Nanobody mutations against a Chloroflexota peptidyl-prolyl isomerase

An arginine extends from a loop beside a pocket of aromatic side chains in our target, a peptidyl-prolyl cis-trans isomerase from a Chloroflexota bacterium. The binder is a nanobody, numbered sequentially rather than by an antibody scheme. All structures and binding outcomes here are computed, not measured.

Target sequence: MLFVSIVCLSVACTPTAGSPSHPARGAATPGIAIASPKVNASWASFATGADKPHRTTADGLQISDVETGSGTVARTGDLLTVRYIMWLSDARQADSSDASGSPFKFTLGTGMVIQGWEEGVPGMAVGGTRRLVIPPNLAYGDRGVANASGVYVVPPNTTLVFIVQLVSDAGAA

Starting nanobody: QVQLQESGGGLVQPGGSLRLSCAASGSILSIPYMGWYRQPPGKQREWVATIALSGKLYYADSVKGRFAISRDNAKNTVYLQMNDLKPEDTAVYYCNAEKMVRSSWGQGTQVTVSS

Here is the predicted structure of the unmutated complex.
Amino acid sequence: MLFVSIVCLSVACTPTAGSPSHPARGAATPGIAIASPKVNASWASFATGADKPHRTTADGLQISDVETGSGTVARTGDLLTVRYIMWLSDARQADSSDASGSPFKFTLGTGMVIQGWEEGVPGMAVGGTRRLVIPPNLAYGDRGVANASGVYVVPPNTTLVFIVQLVSDAGAA
Amino acid sequence: QVQLQESGGGLVQPGGSLRLSCAASGSILSIPYMGWYRQPPGKQREWVATIALSGKLYYADSVKGRFAISRDNAKNTVYLQMNDLKPEDTAVYYCNAEKMVRSSWGQGTQVTVSS
């Protein structure tokens, strides 16, 4: 009977309950079936921007500017149009704006997108591209994302890599 | 992006029950997760319950055994049955839909549990 919990003591004693491999590794859990998108986008790759300097926010988001845009700079409240590709940390592509067939629009800073975008998109200029490495607590956490058959699109506790390109900024909505 | 509208809130005595409804403006068949959050007076919004397209259910510890989430895909509606209500359950309750990077929210319905 082993109480590592002081752990808890701690944090909560079982702080690691779920992190044998650390979110930073973010790899899909071995042995779990993972759905693939029907259309893989190819205008960027998992490695795009990986060689660029990055900054890391206090809650673990890594942000790299792959291309600095020259247009309007995105601010909270702006209606934005973006393209994006999402990979799991093991480089499997899991989603993209190309898969949905239309540009992705949202108002920044209003809770309409995952937290990693709310933190990682401000300050992009139109025409720019960012690489975002998003830990699970800023994305889908220990729940992940599963389809109707229960097959994961994003496994639990998975770090994500995004390439996000800011296509337009229509200003405050 | 789907529009969500909550209903069914109100004033209820401790120990009572309410059933919240969340009507979606379009099909929820492609929305992997529907859920409920609440914002108690003076506090941050907190998660309550989630139902997946697969039927899997998730509950916050504070409501397990008292609340039940369900979805009716044909009616594009999600429900929260709240039993054995306590003053601590007083909050504005928000419906939520999560589809990949997109998150949609309703406008909220007030639940007040008071003698």
């Amino acid at each position: 009977m082993l109480f590592v919990s002081i752990v808890c003591l701690s944090v909560a004693c079982t702080p690691t309950a779920g992190s044998p491999s650390h979110p930073a590794r973010g790899a899909a859990t071995p042995g779990i079936a993972i759905a693939s998108p029907k259309v893989n986008a190819s205008w960027a790759s998992f490695a795009t921007g990986a060689d660029k300097p990055h900054r890391t926010t206090a809650d673990g988001l890594q942000i790299s500017d792959v291309e600095t845009g020259s247009g309007t700079v995105a601010r909270t409240g702006d209606l934005l149009t973006v393209r994006y590709i999402m990979w799991l940390s093991d480089a499997r592509q899991a989603d993209s704006s190309d898969a949905s067939g239309s540009p992705f629009k949202f108002t920044l800073g209003t809770g309409m997108v995952i937290q990693g975008w709310e933190e990682g998109v401000p300050g992009m200029a139109v025409g720019g591209t960012r690489r975002l490495v998003i830990p699970p607590n800023l994305a889908y956490g220990d729940r992940g994302v599963a389809n109707a058959s229960g097959v994961y699109v994003v496994p639990p506790n998975t770090t994500l890599v995004f390439i996000v390109q800011l296509v337009s900024d229509a200003g405050a909505a | 992006q789907v529009q969500l509208q909550e209903s069914g809130g109100g004033l209820v005595q401790p120990g009572g029950s309410l059933r919240l409804s969340c009507a979606a403006s379009g099909s929820i068949l492609s929305i992997p997760y529907m859920g409920w959050y609440r914002q108690p007076p003076g506090k941050q919004r907190e998660w309550v319950a989630t139902i997946a397209l697969s039927g899997k259910l998730y509950y916050a510890d504070s409501v397990k055994g008292r609340f039940a989430i369900s979805r009716d895909n044909a009616k594009n509606t999600v429900y929260l049955q709240m039993n054995d209500l306590k003053p601590e359950d007083t909050a504005v309750y928000y419906c939520n839909a999560e589809k990949m990077v997109r998150s949609s929210w309703g406008q909220g319905t007030q639940v007040t549990v008071s003698s």

Initially, the nanobody's CDR3 sets V101 among the target's aromatic rings and pairs E98 with that arginine, R143, while CDR1 and CDR2 lie along target residues 143 to 148. Each variant is compared with the parent sequence, meaning the best design so far. Mutations always refer to the nanobody.

Q: What does Y33P+L53D, in CDR1 and CDR2, do?

A: It is predicted to bind far worse, and no reliable pose emerges. Y33 originally hydrogen-bonds to the backbone of target G144 and A146, while L53 rests against A148. Proline cannot supply those bonds and aspartate adds charge at a nonpolar contact, so either could be responsible.

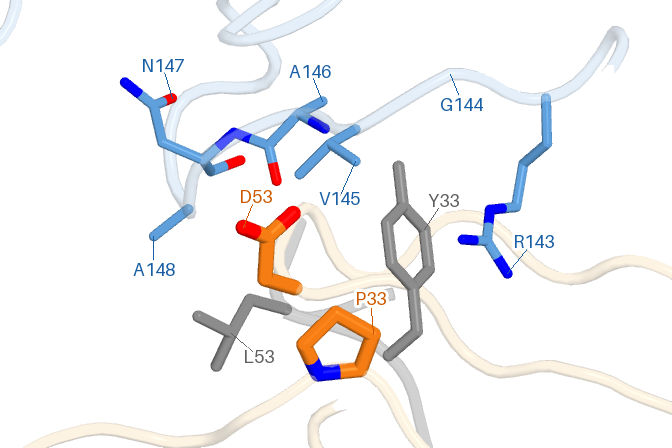
Y33P+L53D laid onto the parent's pose near target R143 to A148, with old side chains gray, new ones orange and target residues blue. Here and below, any dashes link polar atoms that lie close in one sampled model; a bond that most other predictions lack is treated as absent in the text.

Q: How does Y33Q fare alone?

A: Predicted binding is reduced. Tyrosine covers target R143 and V145 and bonds to the loop backbone, whereas the shorter glutamine only grazes this stretch. Framework W47 gains contact with R143, apparently without compensating.

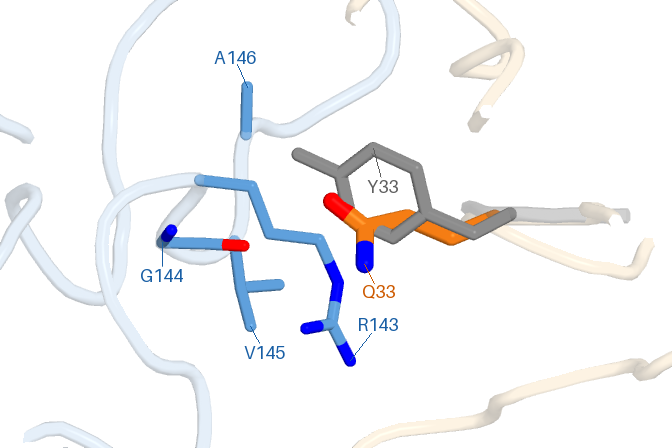
Y33Q beside target R143 to A146.

Q: What about P32I+S54K, in the same two CDRs?

A: The calculation strongly disfavors it. P32 lies against target V145 and S54 skims N147, A148 and G150. The variant has no dependable pose, so the contacts cannot show which mutation is at fault.

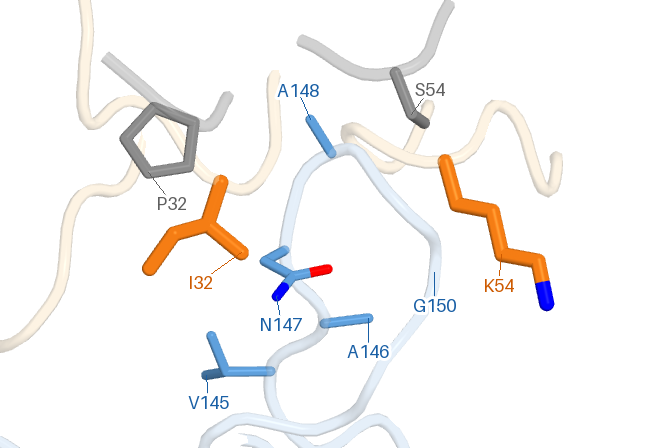
P32I+S54K near target V145 to A148 and G150.

Q: What happens with S103Q in CDR3?

A: It is predicted to bind better and becomes the parent sequence. Glutamine keeps serine's backbone hydrogen bond to target M112 and extends to V113, and its added reach plausibly helps. Elsewhere, the binder's S54 and E98 settle against A148 and Y140, while M100 leaves V153.

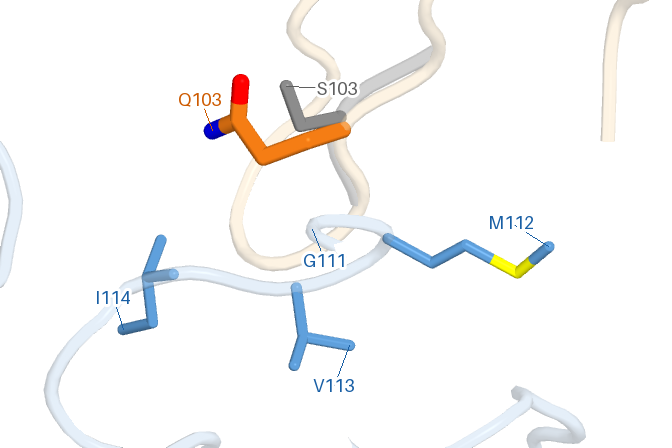
S103Q beside target G111 to I114.

Q: How does Y58E in CDR2 compare?

A: It is predicted to destabilize the complex. The tyrosine ring leans on target R143, but glutamate hardly reaches it despite their opposite charges. The pose shifts, and the binder's E98 loses contact with Y140.

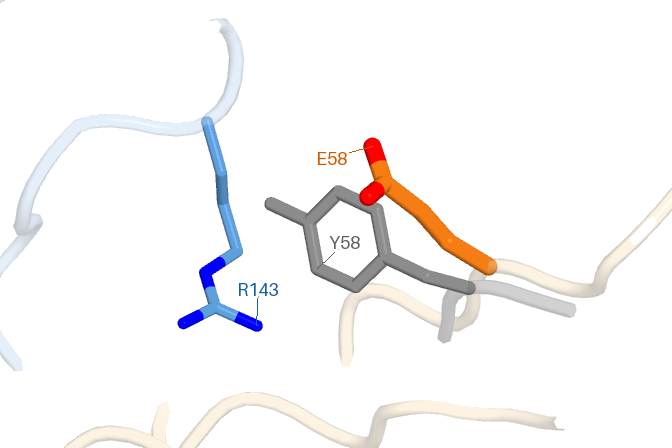
Y58E near target R143.

Q: What comes of Y33Q+S54G?

A: Predicted binding is improved, and both mutations carry forward. In a shifted pose, Q33 hydrogen-bonds to the backbone of target G144 and A146, while G54 gives up serine's close contact with A148. Framework Y37 and W47 now engage R143, and the binder's Y58 moves from R143 to Y152. Glycine may allow this repositioning, although S103Q is also new since Y33Q was first tried.

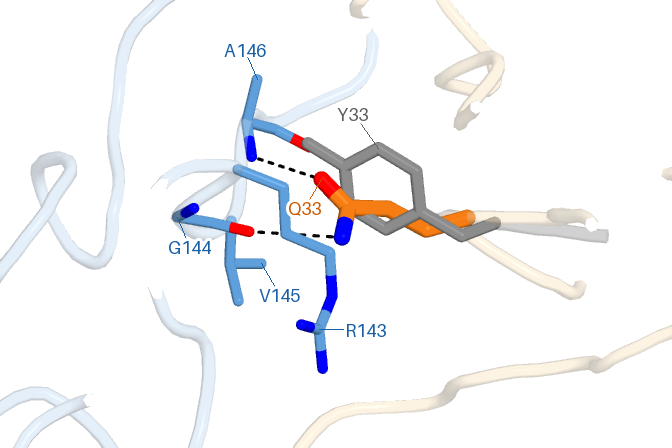
Y33Q with target R143 to A146.

Q: What is the effect of G54D+E98F?

A: This variant is predicted to bind much worse. D54 meets target G150 and F98 reaches I114 while still touching Y140, but the salt bridge to R143 disappears. The pose shifts and the binder's Y37 also loses its bond to R143. Lost charge pairing is a likely cause, though D54 may contribute.

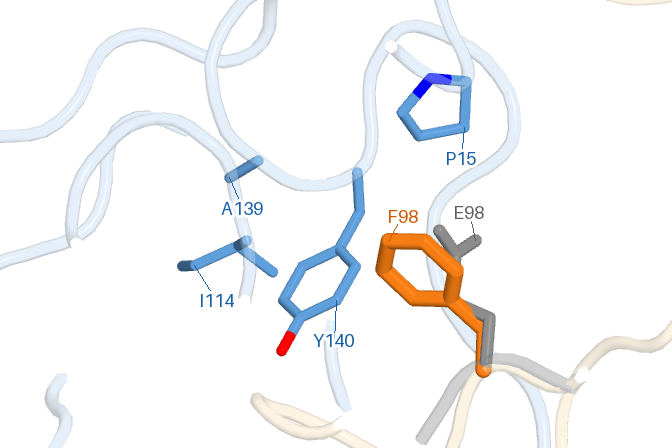
E98F near target I114, A139 and Y140, with the old binder laid onto the new pose.

Q: And E98I?

A: Predicted binding is sharply reduced. Isoleucine preserves the contact with target Y140 but cannot pair with R143. The hydrogen bonds from Y37 to R143 and from Q33 to A146 vanish too, suggesting that glutamate organizes the surrounding polar network.

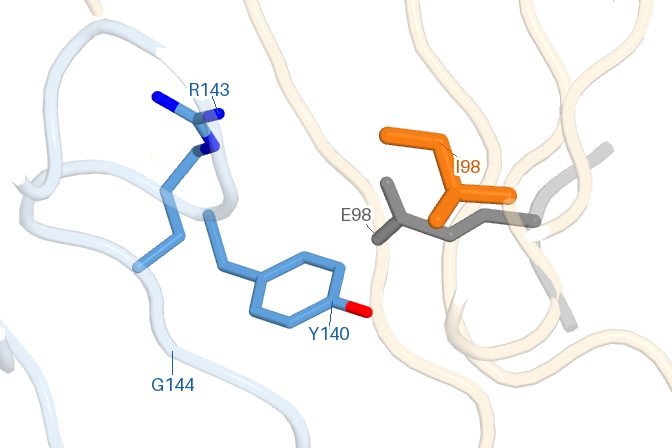
E98I beside target Y140, R143 and G144.

Q: What does Y58E do in the current parent sequence?

A: The calculation favors it, and it is kept. Tyrosine was now contacting target Y152 instead of R143, and glutamate retains the hydrogen bond to Y152 without the ring contact. With the binder's Y37 and W47 attending to R143, the ring is probably dispensable, and a carboxylate may be a better partner for the Y152 hydroxyl.

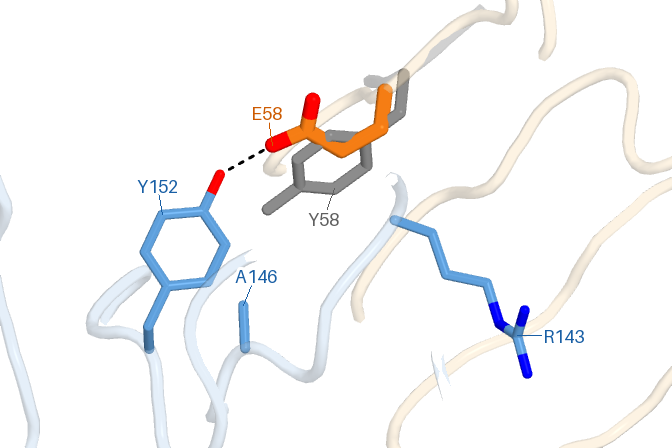
Y58E among target R143, A146 and Y152.

Q: What if both acids are shortened, in E58D+E98D?

A: The pair is predicted to destabilize the complex greatly. D58 loses the bond to target Y152, and D98 touches Y140 without bridging to R143. Charge is conserved, so reach seems to matter, though the two effects cannot be separated.

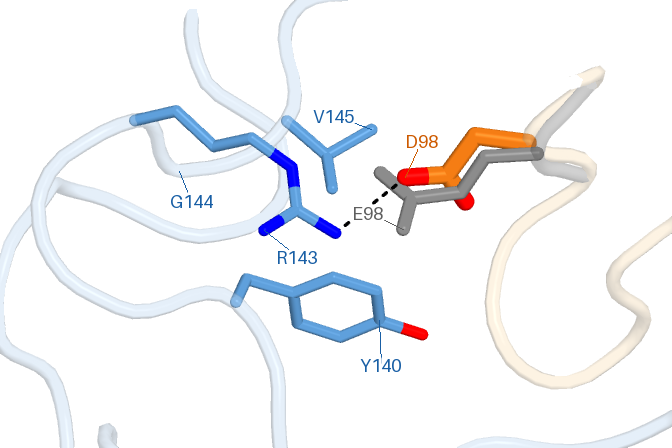
E98D near target Y140 and R143 to V145.

Q: How does P32F in CDR1 fare?

A: Predicted binding is essentially unchanged, and the parent sequence stays. Proline only brushes target A146, and phenylalanine finds no lasting partner. The position appears peripheral in this pose.

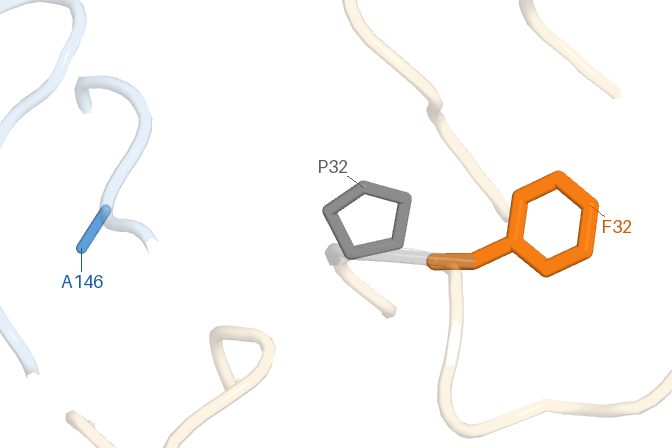
P32F near target A146.

Q: What follows from G54L+M100W?

A: It is strongly disfavored by the calculation. L54 adds a backbone bond to target A148, and W100 keeps methionine's contacts while reaching N147. However, the pose shifts, separating the binder's K56 from Y152 and breaking the bond from W105 to G111. The added bulk at either position may displace the nanobody.

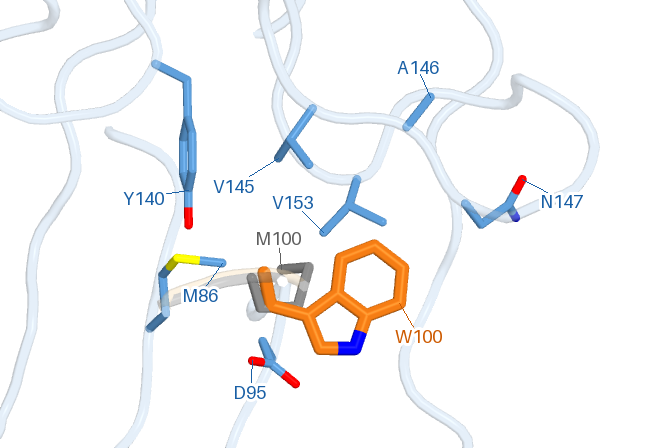
M100W among target M86, D95, Y140, N147 and V153.

Q: What does the reversion Q33Y do?

A: It is predicted to bind far worse. Tyrosine regains contact with target R143 but lacks glutamine's bond to G144. The pose shifts and the binder's Y37 and W47 both lose R143, so the ring probably competes with them. Glutamine suits this background, though it did not suit the starting one.

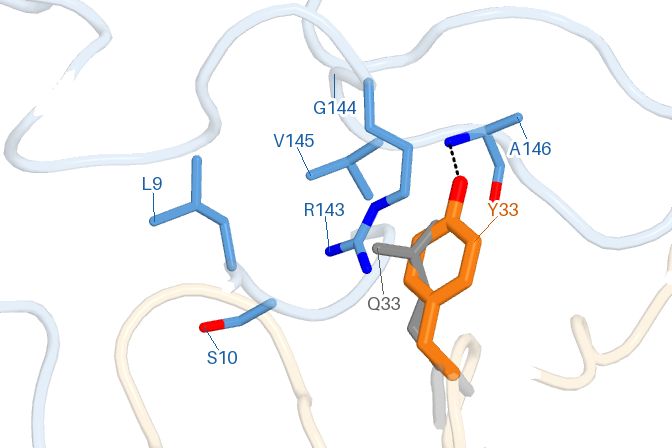
Q33Y beside target R143 to A146.

Q: What about E58Y+V101K?

A: Predicted binding is greatly reduced, with no credible pose. In the parent sequence, E58 bonds to target Y152 and V101 nestles among Y84, F104, V113, W117 and F162. Burying lysine's charge there is probably costly, although E58Y also undoes an earlier gain.

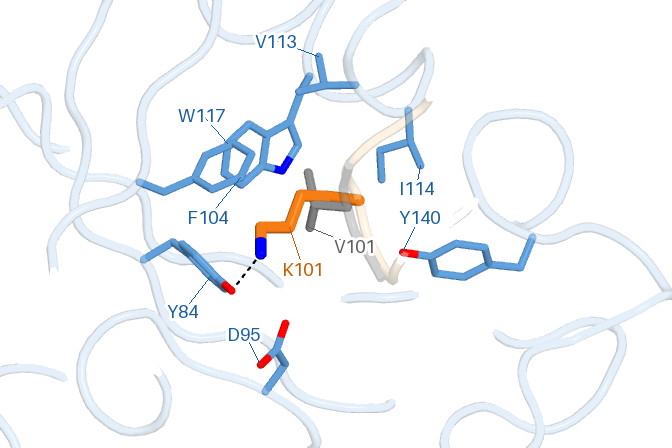
V101K among target Y84, F104, V113, W117 and Y140.

Q: How does V101I compare?

A: Predicted binding stays about the same, so valine remains. Isoleucine keeps the pocket contacts and the backbone bonds to target I114 and Y140, and adds a nonpolar contact with I114. The pocket seems to accept the extra carbon without rewarding it.

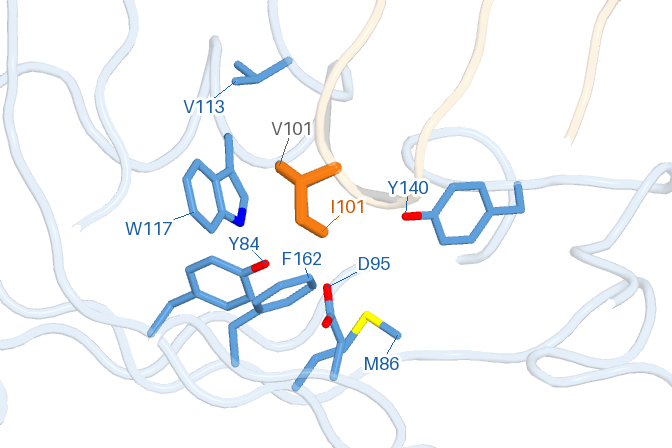
V101I among target Y84, V113, W117, Y140 and F162.

Q: What happens with E98F+R102H?

A: A large destabilization of the complex is predicted, and the pose is unresolved. Phenylalanine cannot form the salt bridge to target R143, and histidine may lack the reach that lets R102 lie along F104 and bond to the K105 backbone. Neither mutation is tested alone.

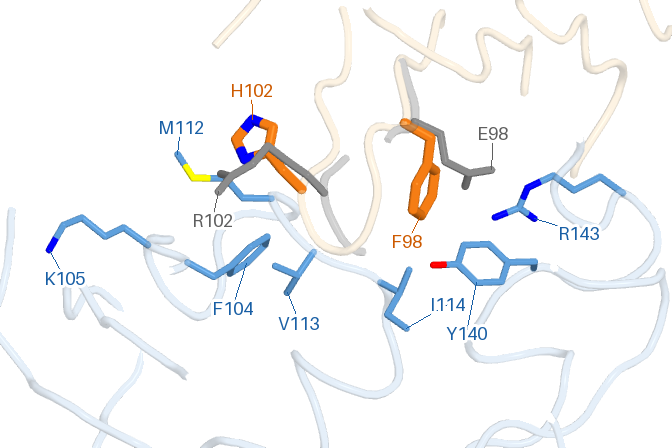
E98F+R102H laid onto the parent's pose near target F104, K105, Y140 and R143.

Q: What is the outcome of K56S+E98N?

A: The variant is predicted to bind much worse. K56 in CDR2 stretches across target A146, G150 and Y152, contacts that serine gives up. Neutral N98 stays against Y140 but loses the salt bridge, and a new bond from the binder's Q33 to R143 apparently does not offset these losses.

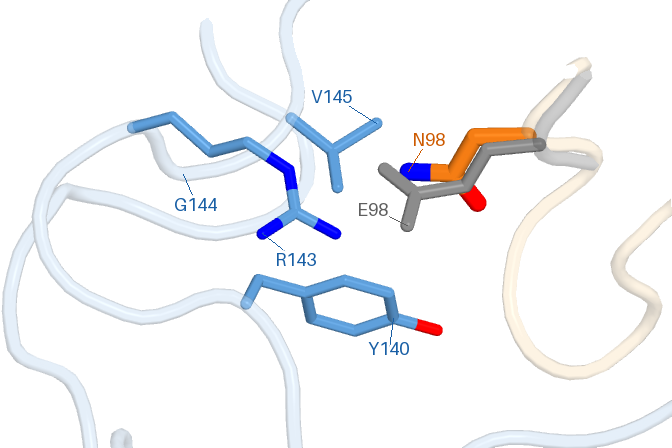
E98N near target Y140 and R143 to V145.

Q: How does E58F+E98D fare?

A: The calculation disfavors it by a wide margin. F58 trades the bond to target Y152 for contact with R143, and the binder's K56 also leaves Y152. D98 does bridge to R143 here but loses Y140, so a salt bridge alone seems insufficient.

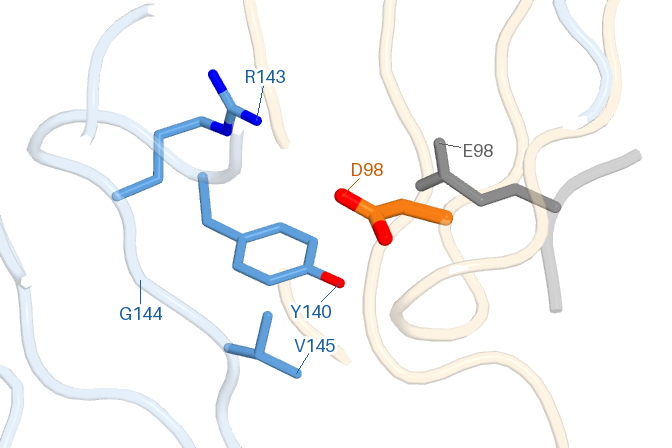
E98D with target Y140 and R143 to V145.

The best design overall carries Y33Q+S54G+Y58E+S103Q. It has a confidently modelled interface and is predicted to bind far better than the start.

Final nanobody: QVQLQESGGGLVQPGGSLRLSCAASGSILSIPQMGWYRQPPGKQREWVATIALGGKLEYADSVKGRFAISRDNAKNTVYLQMNDLKPEDTAVYYCNAEKMVRQSWGQGTQVTVSS

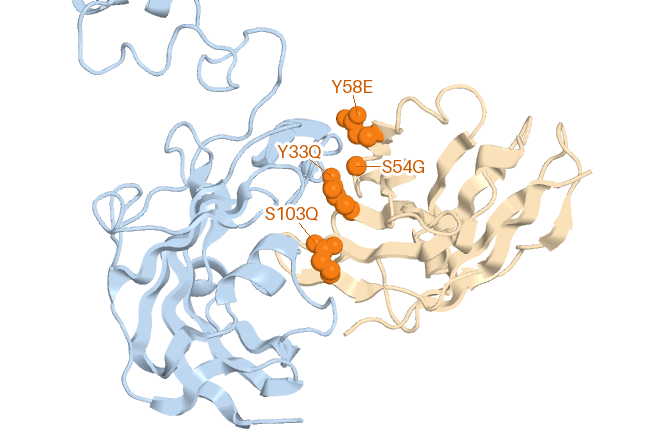
The final complex, with the target pale blue, the nanobody pale orange and the side chains that differ from the start as orange spheres.

The predictions favor valine or isoleucine at binder position 101, in the target's aromatic pocket, flanked by M100, R102 and Q103 with their hydrogen bonds to the target. At R143 they favor glutamate at binder position 98, supported by Y37 and W47; every variant replacing that glutamate is predicted to bind far worse. With glycine at 54, they favor glutamine at 33 against the loop backbone, and K56 and E58 against target Y152.

They argue against shortened or neutralized acids at 98 and probably against charge in the pocket or bulk at 54 and 100, although those last changes appear only in pairs. The preferences at 33 and 58 reverse as the pose changes, so each side chain is best judged alongside its neighbors.